Client: A proline sits in a loop of this site, near a helix bearing leucines, alanines and arginines. What can substitutions in a nanobody teach us about binding there? The target is uridine kinase from Actinomycetes, possibly just one domain of it.

Target: MEHPHRVVLLAGPSGSGKSYIAQQTGLPVLCLDDFYKDGDDPTLPQRNGQVDWESPQSWDALTAVETIARLARDGRADVPVYAIGADRRVATRPFDVDGSPLFVAEGIFAAEIVEECRRRGLLAGAYALRRPRGATFLRRLARDLAEQRKAPRVLVRRGVALLRAEPAVLRRQMGLGAEAARAREVLRRVAGLLAGHPHG

Starting nanobody: EVQLVESGGGVVQPGGSLRLSCAASGSSIRNYLLAWYRQAPGKQRELVALILRDGTANSADSVKGRFTISRVNAKDTVYLQMNSLRPEDTALYYCYMRRSYNGRVLQYWGQGTLVTVSS

Structure prediction before any mutation:
């Protein structure tokens, strides 16, 4: 079945510029970080007596896919609002992609839902954003920390993921079906998808 | 009130060039995806070219290599440079802009400017 709206999944580690790139598209942007499980969820993975927020099992993939499916079908859905400081969902808000043939969903776990989104006909594209190396990476990370007014715990969580080897993160994301790409290539692919779509 | 006003349309010979302009008022274009669409008599409206917030642009296959979209955010203006015009490019050309903000989609259309390519 062809849906009137389809998702572009944008994965990548912190410091890769996912949020910035998503915003540069001008498309509706769904933040996948809002789909973390509540901190008291008994299914949360543990490591060394603490919740392992780096594990995909800390994140509610089923609700994310169902939300994307509603957006693809209906052009709107209620989406969770997750408060990192409280480690739980604290509200819902309406999200509307009305009139857009595509929307972007971005987050560090976006690749985890590539195959399910493809199977259900929801997927327009899936990219694993390669971060720049060396000093360029450090400059972008510092700018992101300064520009975002998000809680430090969100940034620390992503900072811990950054301390892990990026090649392993990218290998996993590519193995899940995302294409590795740098920022300019992602924007060119999105512009190409839009240019090829009948619109109005 | 947000408005898009196109200009620059007219009659031109095949092989000629035109530059369309679209001025936005009531809102900055900075955070919008911008596009040109066209509608020929008896046909559906179709995308001609688009340009993302960062300046990344693309165009439909039918005009690729001939039409170039550009944006000047400081003037709140988007342009379409049309070269090597053909009779099949005859259409009403519409300016369009769209953005997403907090799950809302804001979009606006211009009234259109007519381009006629006749031998």
């Amino acid at each position: 079945m062809e849906h009137p709206h389809r998702v572009v999944l944008l994965a990548g580690p912190s410091g890769s510029g996912k949020s910035y790139i998503a915003q540069q598209t001008g498309l509706p942007v769904l933040c996948l970080d809002d789909f973390y499980k509540d901190g008291d969820d008994p299914t949360l993975p543990q490591r060394n007596g603490q919740v392992d927020w780096e594990s995909p099992q800390s994140w509610d993939a089923l609700t994310a896919v169902e939300t994307i499916a509603r957006l693809a079908r209906d052009g709107r859905a209620d989406v969770p609002v997750y408060a990192i400081g409280a480690d739980r969902r604290v509200a819902t808000r309406p999200f509307d992609v009305d009139g857009s043939p595509l929307f972007v969903a971005e987050g560090i776990f976006a690749a985890e839902i590539v195959e399910e989104c493809r199977r259900r006909g929801l997927l327009a594209g899936a990219y694993a954003l390669r971060r720049p190396r060396g000093a360029t990476f450090l400059r972008r990370l510092a700018r992101d920390l300064a520009e975002q007014r998000k809680a430090p715990r969100v940034l620390v969580r992503r900072g811990v993921a950054l301390l892990r080897a990026e090649p392993a993160v990218l290998r996993r994301q590519m193995g899940l079906g995302a294409e590795a790409a740098r920022a300019r290539e992602v924007l060119r692919r999105v512009a190409g998808l839009l240019a090829g779509h009948p619109h109005g | 009130e947000v408005q898009l006003v196109e200009s620059g349309g007219g009659v031109v010979q095949p092989g000629g060039s035109l530059r369309l302009s679209c001025a936005a008022s009531g809102s900055s274009i900075r955070n919008y995806l911008l596009a040109w669409y066209r509608q020929a008599p008896g046909k559906q409206r179709e995308l001609v070219a688009l340009i993302l917030r960062d300046g990344t642009a693309n165009s439909a296959d039918s005009v690729k290599g001939r039409f170039t979209i550009s944006r000047v955010n400081a003037k709140d203006t988007v342009y379409l440079q049309m070269n090597s015009l053909r009779p099949e490019d005859t259409a009403l050309y519409y300016c369009y802009m769209r953005r997403s903000y907090n799950g809302r989609v804001l979009q606006y259309w211009g009234q259109g400017t007519l381009v006629t390519v006749s031998s």

Consultant: Every structure and outcome here is a computer prediction, with nothing measured. Numbering runs sequentially along each chain, without an antibody scheme. The nanobody's CDR2 loop lies against the target's helix around A191 and reaches Q23 to T25, while CDR3 sits near the target's P28. Each trial is compared with the working design, the best so far.

Client: The first trial is T56D in CDR2, where the threonine rests against the target's R188. What happens?

Consultant: Predicted affinity is much lower, and no reliable binding pose emerges. Aspartate might seem a natural partner for arginine, but the threonine may be using the hydrocarbon part of that side chain, where a charge would be costly to bury.

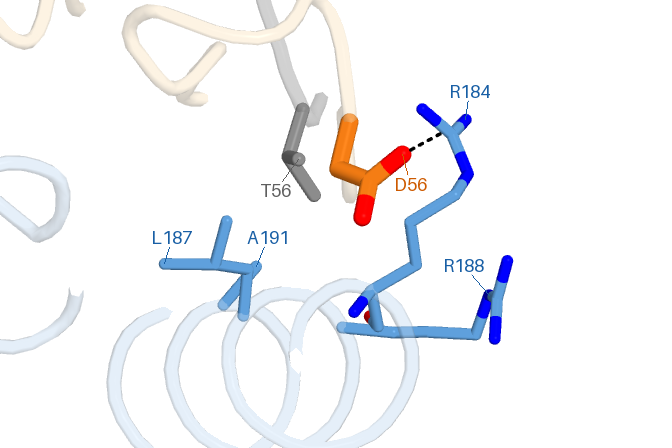
T56D beside the target's R184, L187 and R188, with the old side chain gray, the new one orange and target residues blue. Here and below, any dashes link polar atoms that lie close in one sampled model; the description keeps to bonds found in a majority of the models.

Client: What about N58T? That CDR2 asparagine lies against the target's A191 and A195.

Consultant: It underperforms in silico, leaving the complex uncertain. Threonine branches close to the backbone and may fit this flat stretch of helix less well.

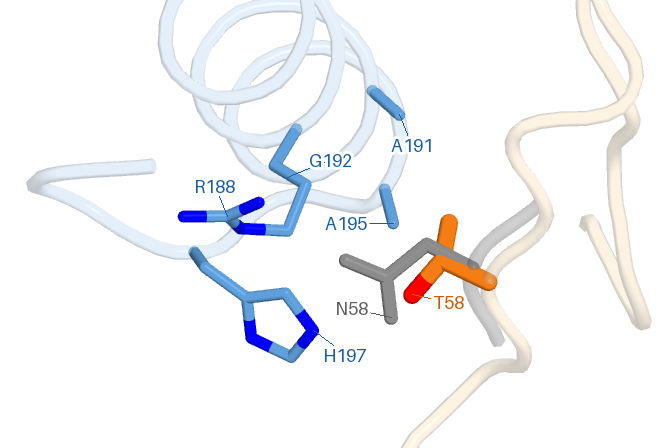
N58T with the target's A191, G192, A195 and H197.

Client: R53 in CDR2 touches the target's Q23 and Q24, hydrogen bonding to the backbone of Q23 and, through its own backbone, to that of Q24. How does R53Y do?

Consultant: It is predicted to be damaging, with no dependable pose. A rigid ring probably cannot reproduce the reach of arginine's flexible hydrogen-bond donor.

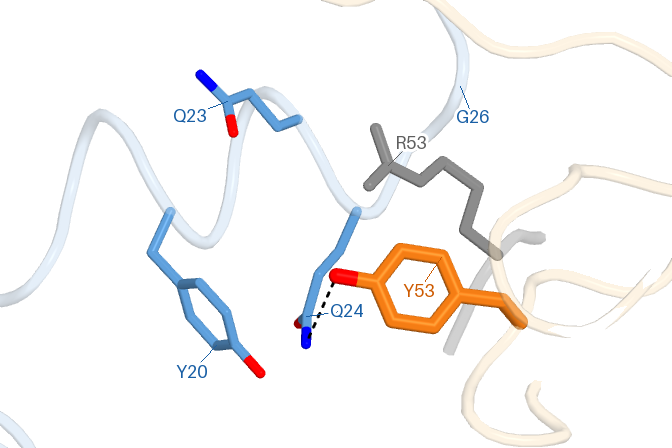
R53Y near the target's Q23, Q24 and G26.

Client: And L50Y? This CDR2 leucine sits against the target's A191, L194 and A195.

Consultant: Predicted affinity falls sharply, and the nanobody has no convincing placement. Leucine suits that nonpolar patch, where tyrosine's bulk and hydroxyl may find no room.

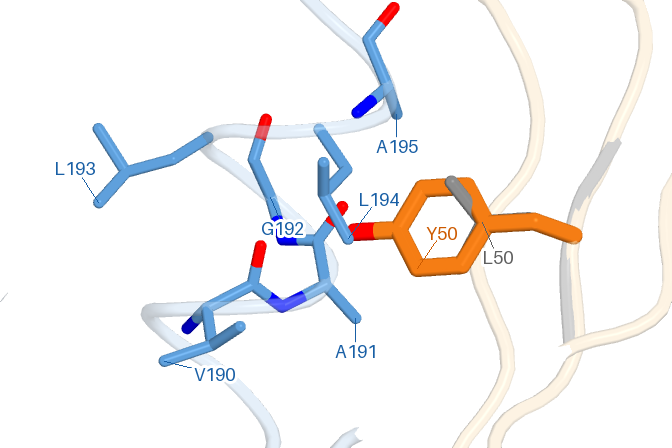
L50Y, laid onto the earlier design's pose, with the target's A191, L194 and A195.

Client: Back at the threonine beside the target's R188, what does T56Q do?

Consultant: It underperforms badly in silico, again without a trustworthy pose. Glutamine is neutral, so charge alone seems not to explain the aspartate result. Polar side-chain tips may be unwelcome here.

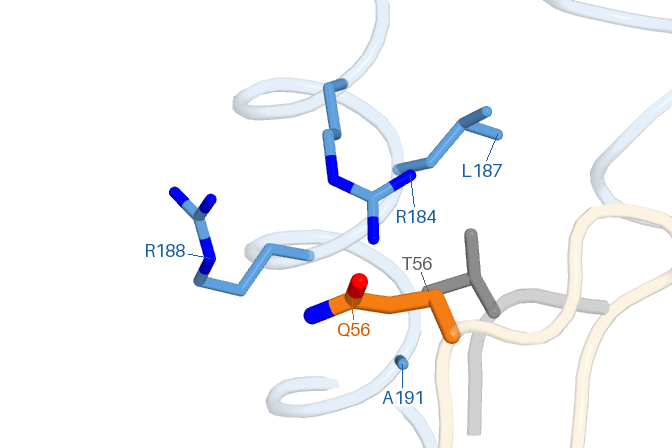
T56Q beside the target's R184, L187 and R188.

Client: Next is R53H, replacing the arginine that bonds to the target's Q23 and Q24.

Consultant: That is predicted to be very damaging, and the binding geometry is unresolved. Histidine can donate a hydrogen bond, but may be too short to reach the backbone of Q23.

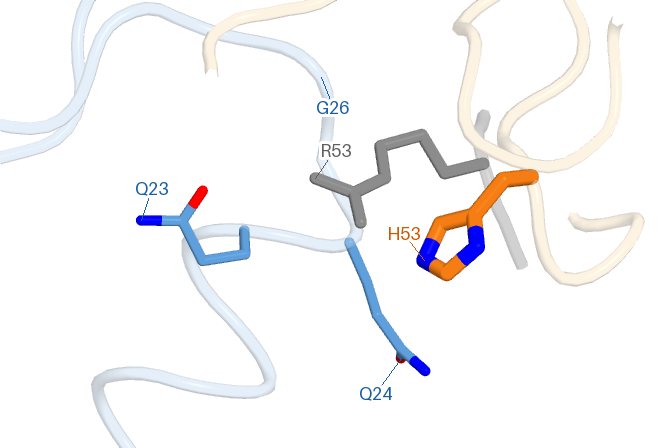
R53H near the target's Q23, Q24 and G26.

Client: Suppose D54Y and V105Y come together. D54 in CDR2 only grazes the target's Q24 and L187, and V105 in CDR3 leans on its P28.

Consultant: The pair gives far lower predicted affinity and no credible pose. Either large ring could crowd the interface, and their effects cannot be separated.

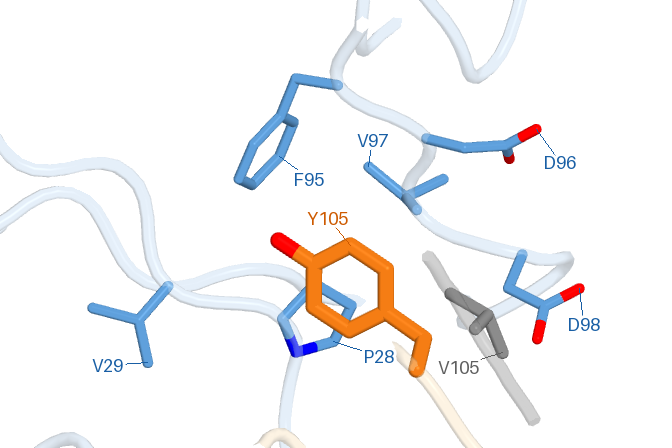
V105Y with the target's P28, F95, D96 and V97.

Client: What of G103N, at a CDR3 glycine that just brushes the target's R93?

Consultant: It is predicted to be tolerated, with essentially no change. The asparagine now rests against R93, but this peripheral contact appears to add little. The starting sequence remains the working design.

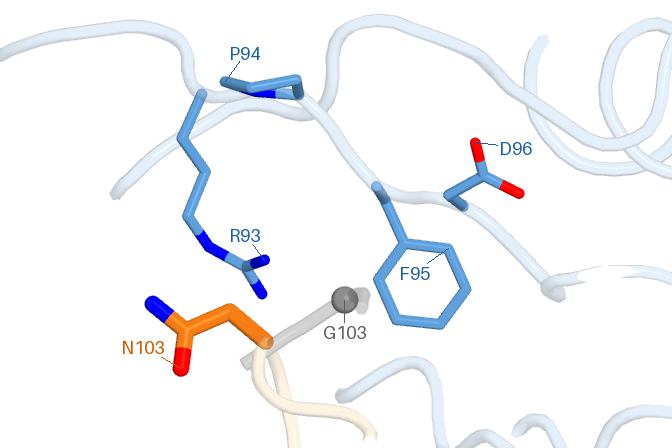
G103N with the target's R93, P94, F95 and D96.

Client: Now take D54S with T56I. The aspartate skims the target's Q24 and L187, and the threonine meets its R188.

Consultant: This variant outperforms the start in silico and becomes the working design. S54 stays in only faint contact, while I56 spreads across the target's R184, L187 and R188. The backbone hydrogen bond between the nanobody's R53 and the target's Q24 is lost. Isoleucine plausibly suits a surface made of leucine and arginine stems, though removing the aspartate could also contribute.

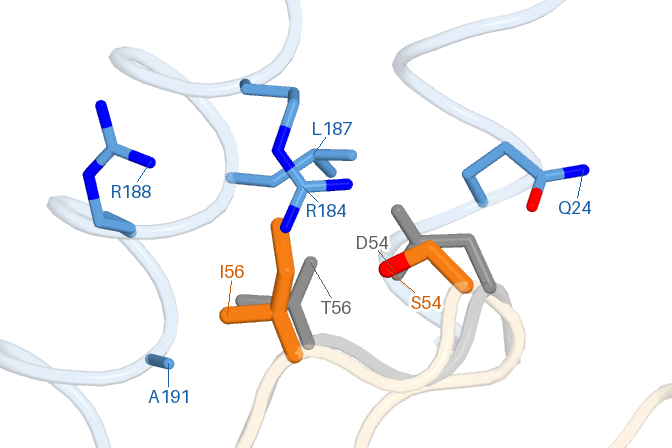
T56I and D54S with the target's Q24, R184, L187 and R188.

Client: From there, how do R53G and I56F fare? R53 now lies against the target's Q24, and I56 against its R184, L187 and R188.

Consultant: Predicted affinity is lower. F56 keeps the same partners, but G53 hardly reaches Q24. The nanobody's L50 also loses the target's A195, and its Q107 loses a hydrogen bond to the backbone of the target's D98. Removing the arginine would fit the earlier losses at 53, but the phenylalanine may share the blame.

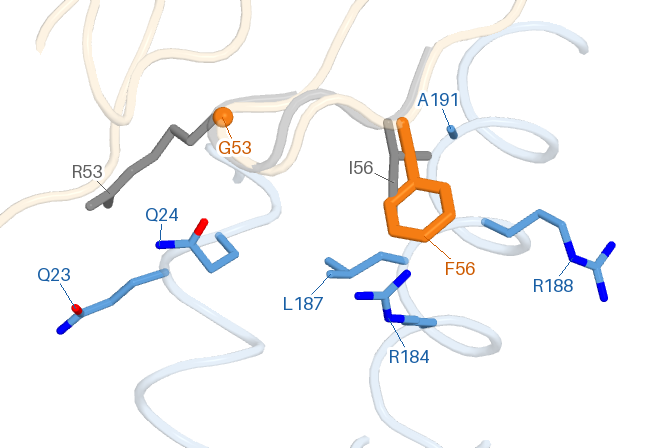
I56F and R53G with the target's Q24, R184, L187 and R188.

Client: Consider L52Y with S100M. L52 in CDR2 nestles among the target's T25, L187 and A191, while the nanobody's S100 in CDR3 lightly touches the target from G26 to V29.

Consultant: Together they are predicted to be severely damaging, and no firm pose is found. Tyrosine may overfill the leucine's space between the helices, though methionine's part is unknown.

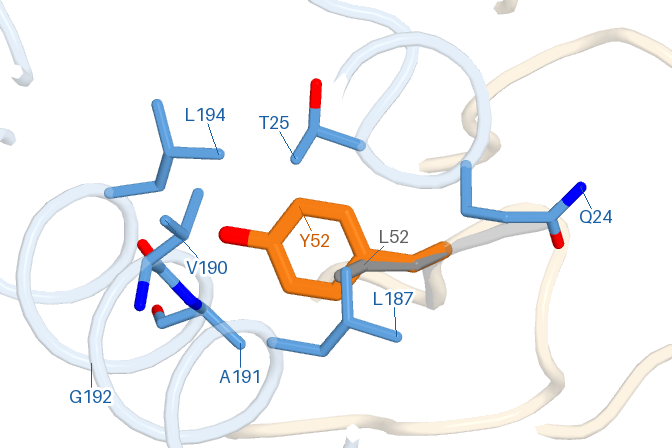
L52Y, laid onto the earlier design's pose, with the target's T25, L187 and A191.

Client: What about I56V with S100V? These replace the isoleucine on the target's R184, L187 and R188, and the same loosely engaged serine.

Consultant: They underperform by a wide margin in silico. V56 keeps those partners and V100 settles on the target's P28. However, the nanobody's R98 and Q107 lose their hydrogen bonds to the backbone of the target's V97 and D98, respectively. A smaller side chain at 56 or a shifted CDR3 might be responsible, but the contacts do not settle it.

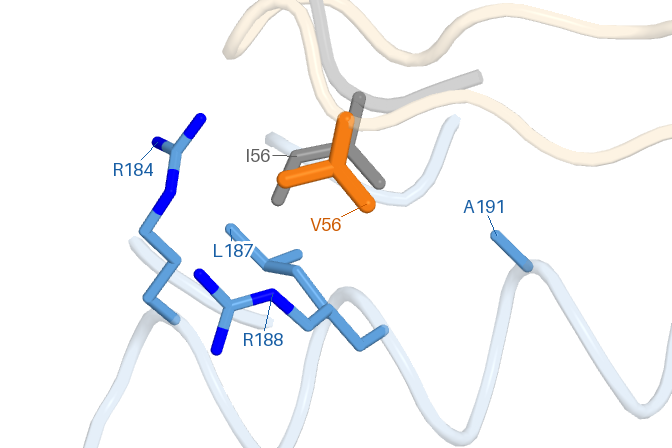
I56V with the target's R184, L187, R188 and A191.

Client: N102 in CDR3 has only a glancing contact with the target's R93. What does N102G do?

Consultant: Predicted affinity is about the same, and the substitution is not kept. G102 has no lasting target contact. The nanobody's R98 switches its hydrogen bond from the target's V97 backbone to that of G26, Q107 loses its bond to the target's D98, and L52 leaves the target's T25. Those contacts seem able to shift at little net cost.

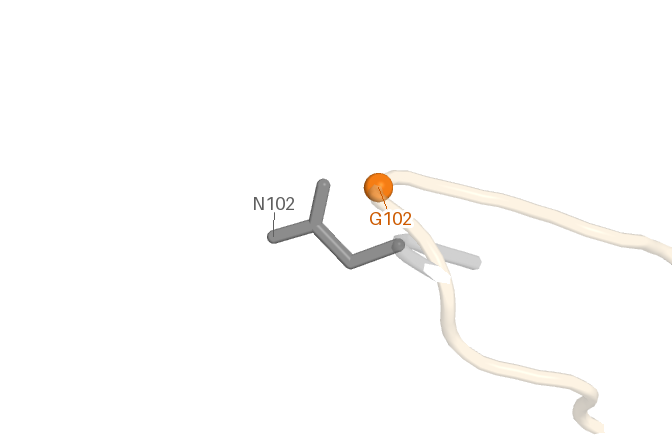
N102G, with no target residue close enough to be drawn.

Client: How does N58T behave in the current working design, where the asparagine still lies on the target's A191 and A195?

Consultant: Here it is predicted to be strongly damaging. T58 keeps A191 but loses A195. The backbone of the nanobody's S54 gains a hydrogen bond to the target's Q24, while R98 loses its bond to the target's V97. Losses in both backgrounds suggest that asparagine covers this part of the helix better.

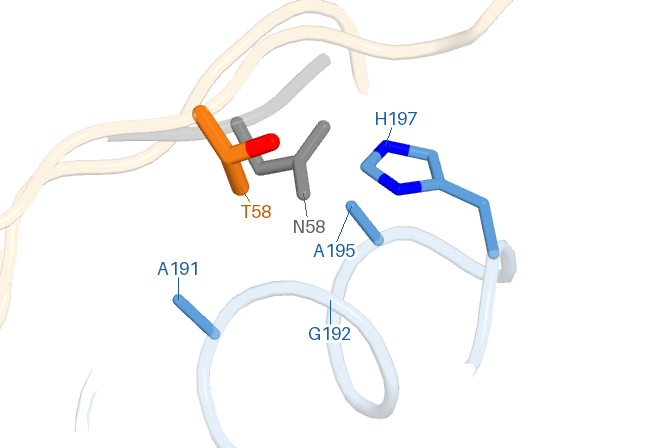
N58T with the target's A191, G192, A195 and H197.

Client: And S100F alone, at the nanobody serine that skims the target's G26 to V29?

Consultant: It is predicted to be advantageous and joins the working design. F100 lies against the target's L27, P28, V29 and F95. The nanobody's R98 trades the target's V97 backbone for that of G26, and Q107 loses its bond to the target's D98. Those shifts also accompany the neutral N102G, so the gain probably comes from the broad ring covering nonpolar surface. Methionine and valine appear here only alongside other substitutions, so neither can be judged alone.

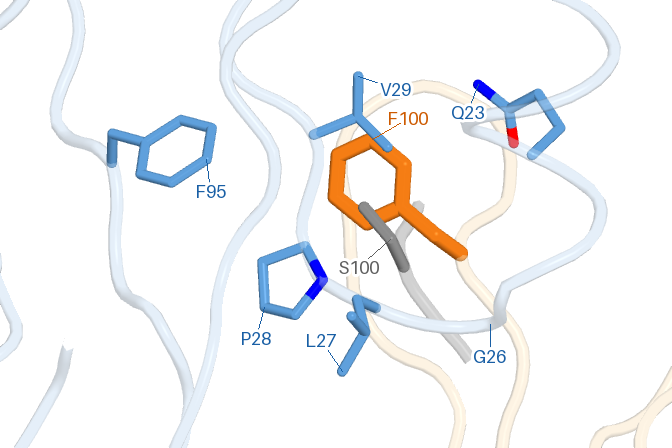
S100F with the target's L27, P28, V29 and F95.

Client: What happens with R98F, at the CDR3 arginine now hydrogen bonded to the backbone of the target's G26?

Consultant: Predicted affinity is higher, and the substitution is kept. F98 rests on the target's L27, P28 and S100. The nanobody's R53 regains its hydrogen bonds to the backbone of the target's Q23 and Q24, and touches G26. Meanwhile F100 gives up the target's L27 and V29, and V105 leaves its P28. A ring seems to suit this leucine and proline surface better than a charged group, though the restored CDR2 bonds may help too.

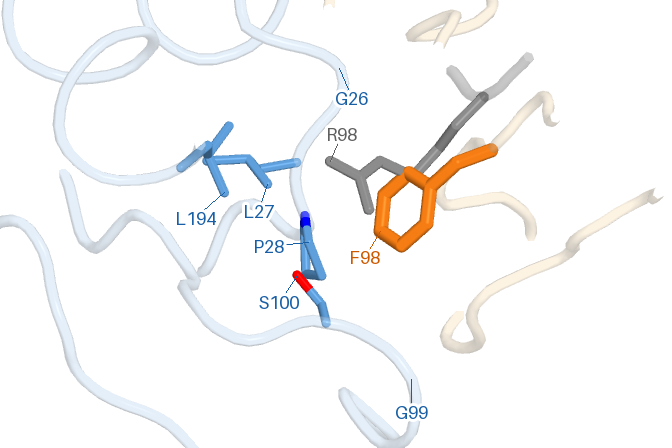
R98F with the target's G26, L27, P28 and S100.

Client: Which design is best overall?

Consultant: The one carrying D54S, T56I, R98F and S100F. It far outperforms the start in silico, and its interface is modelled with confidence.

Final nanobody: EVQLVESGGGVVQPGGSLRLSCAASGSSIRNYLLAWYRQAPGKQRELVALILRSGIANSADSVKGRFTISRVNAKDTVYLQMNSLRPEDTALYYCYMFRFYNGRVLQYWGQGTLVTVSS

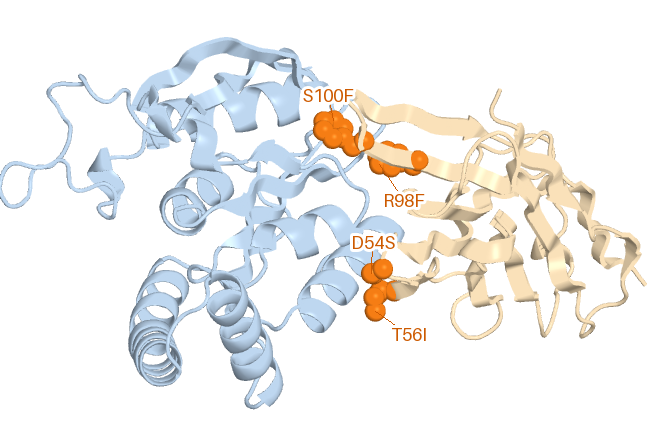
The whole final complex, with the target pale blue, the nanobody pale orange and side chains that differ from the start as orange spheres.

Client: So what does this target want from a binder?

Consultant: The predictions favor nonpolar cover on two patches. Along the target's helix from L187 to A195, they favor the nanobody's L50 and L52, with I56 introduced alongside S54, and N58 over threonine. Framework L47 also rests on the target's A195. Around the target's P28, they favor phenylalanine at nanobody positions 98 and 100, the best-supported gains because each arises alone.

Polar contacts flank those patches. The nanobody's R53 bonds to the backbone of the target's Q23 and Q24, and every variant replacing it underperforms in silico. Its N58, S59, D61 and K64 hydrogen bond with the target's H197 in the final model, though no trial isolates those bonds. Positions 102 and 103 tolerate the substitutions tried.

The predictions argue against aspartate or glutamine at 56, tyrosine at 50, and tyrosine or histidine at 53. Tyrosines at 52, 54 and 105, and valine or phenylalanine at 56, also warrant caution, although each underperforms only as part of a pair.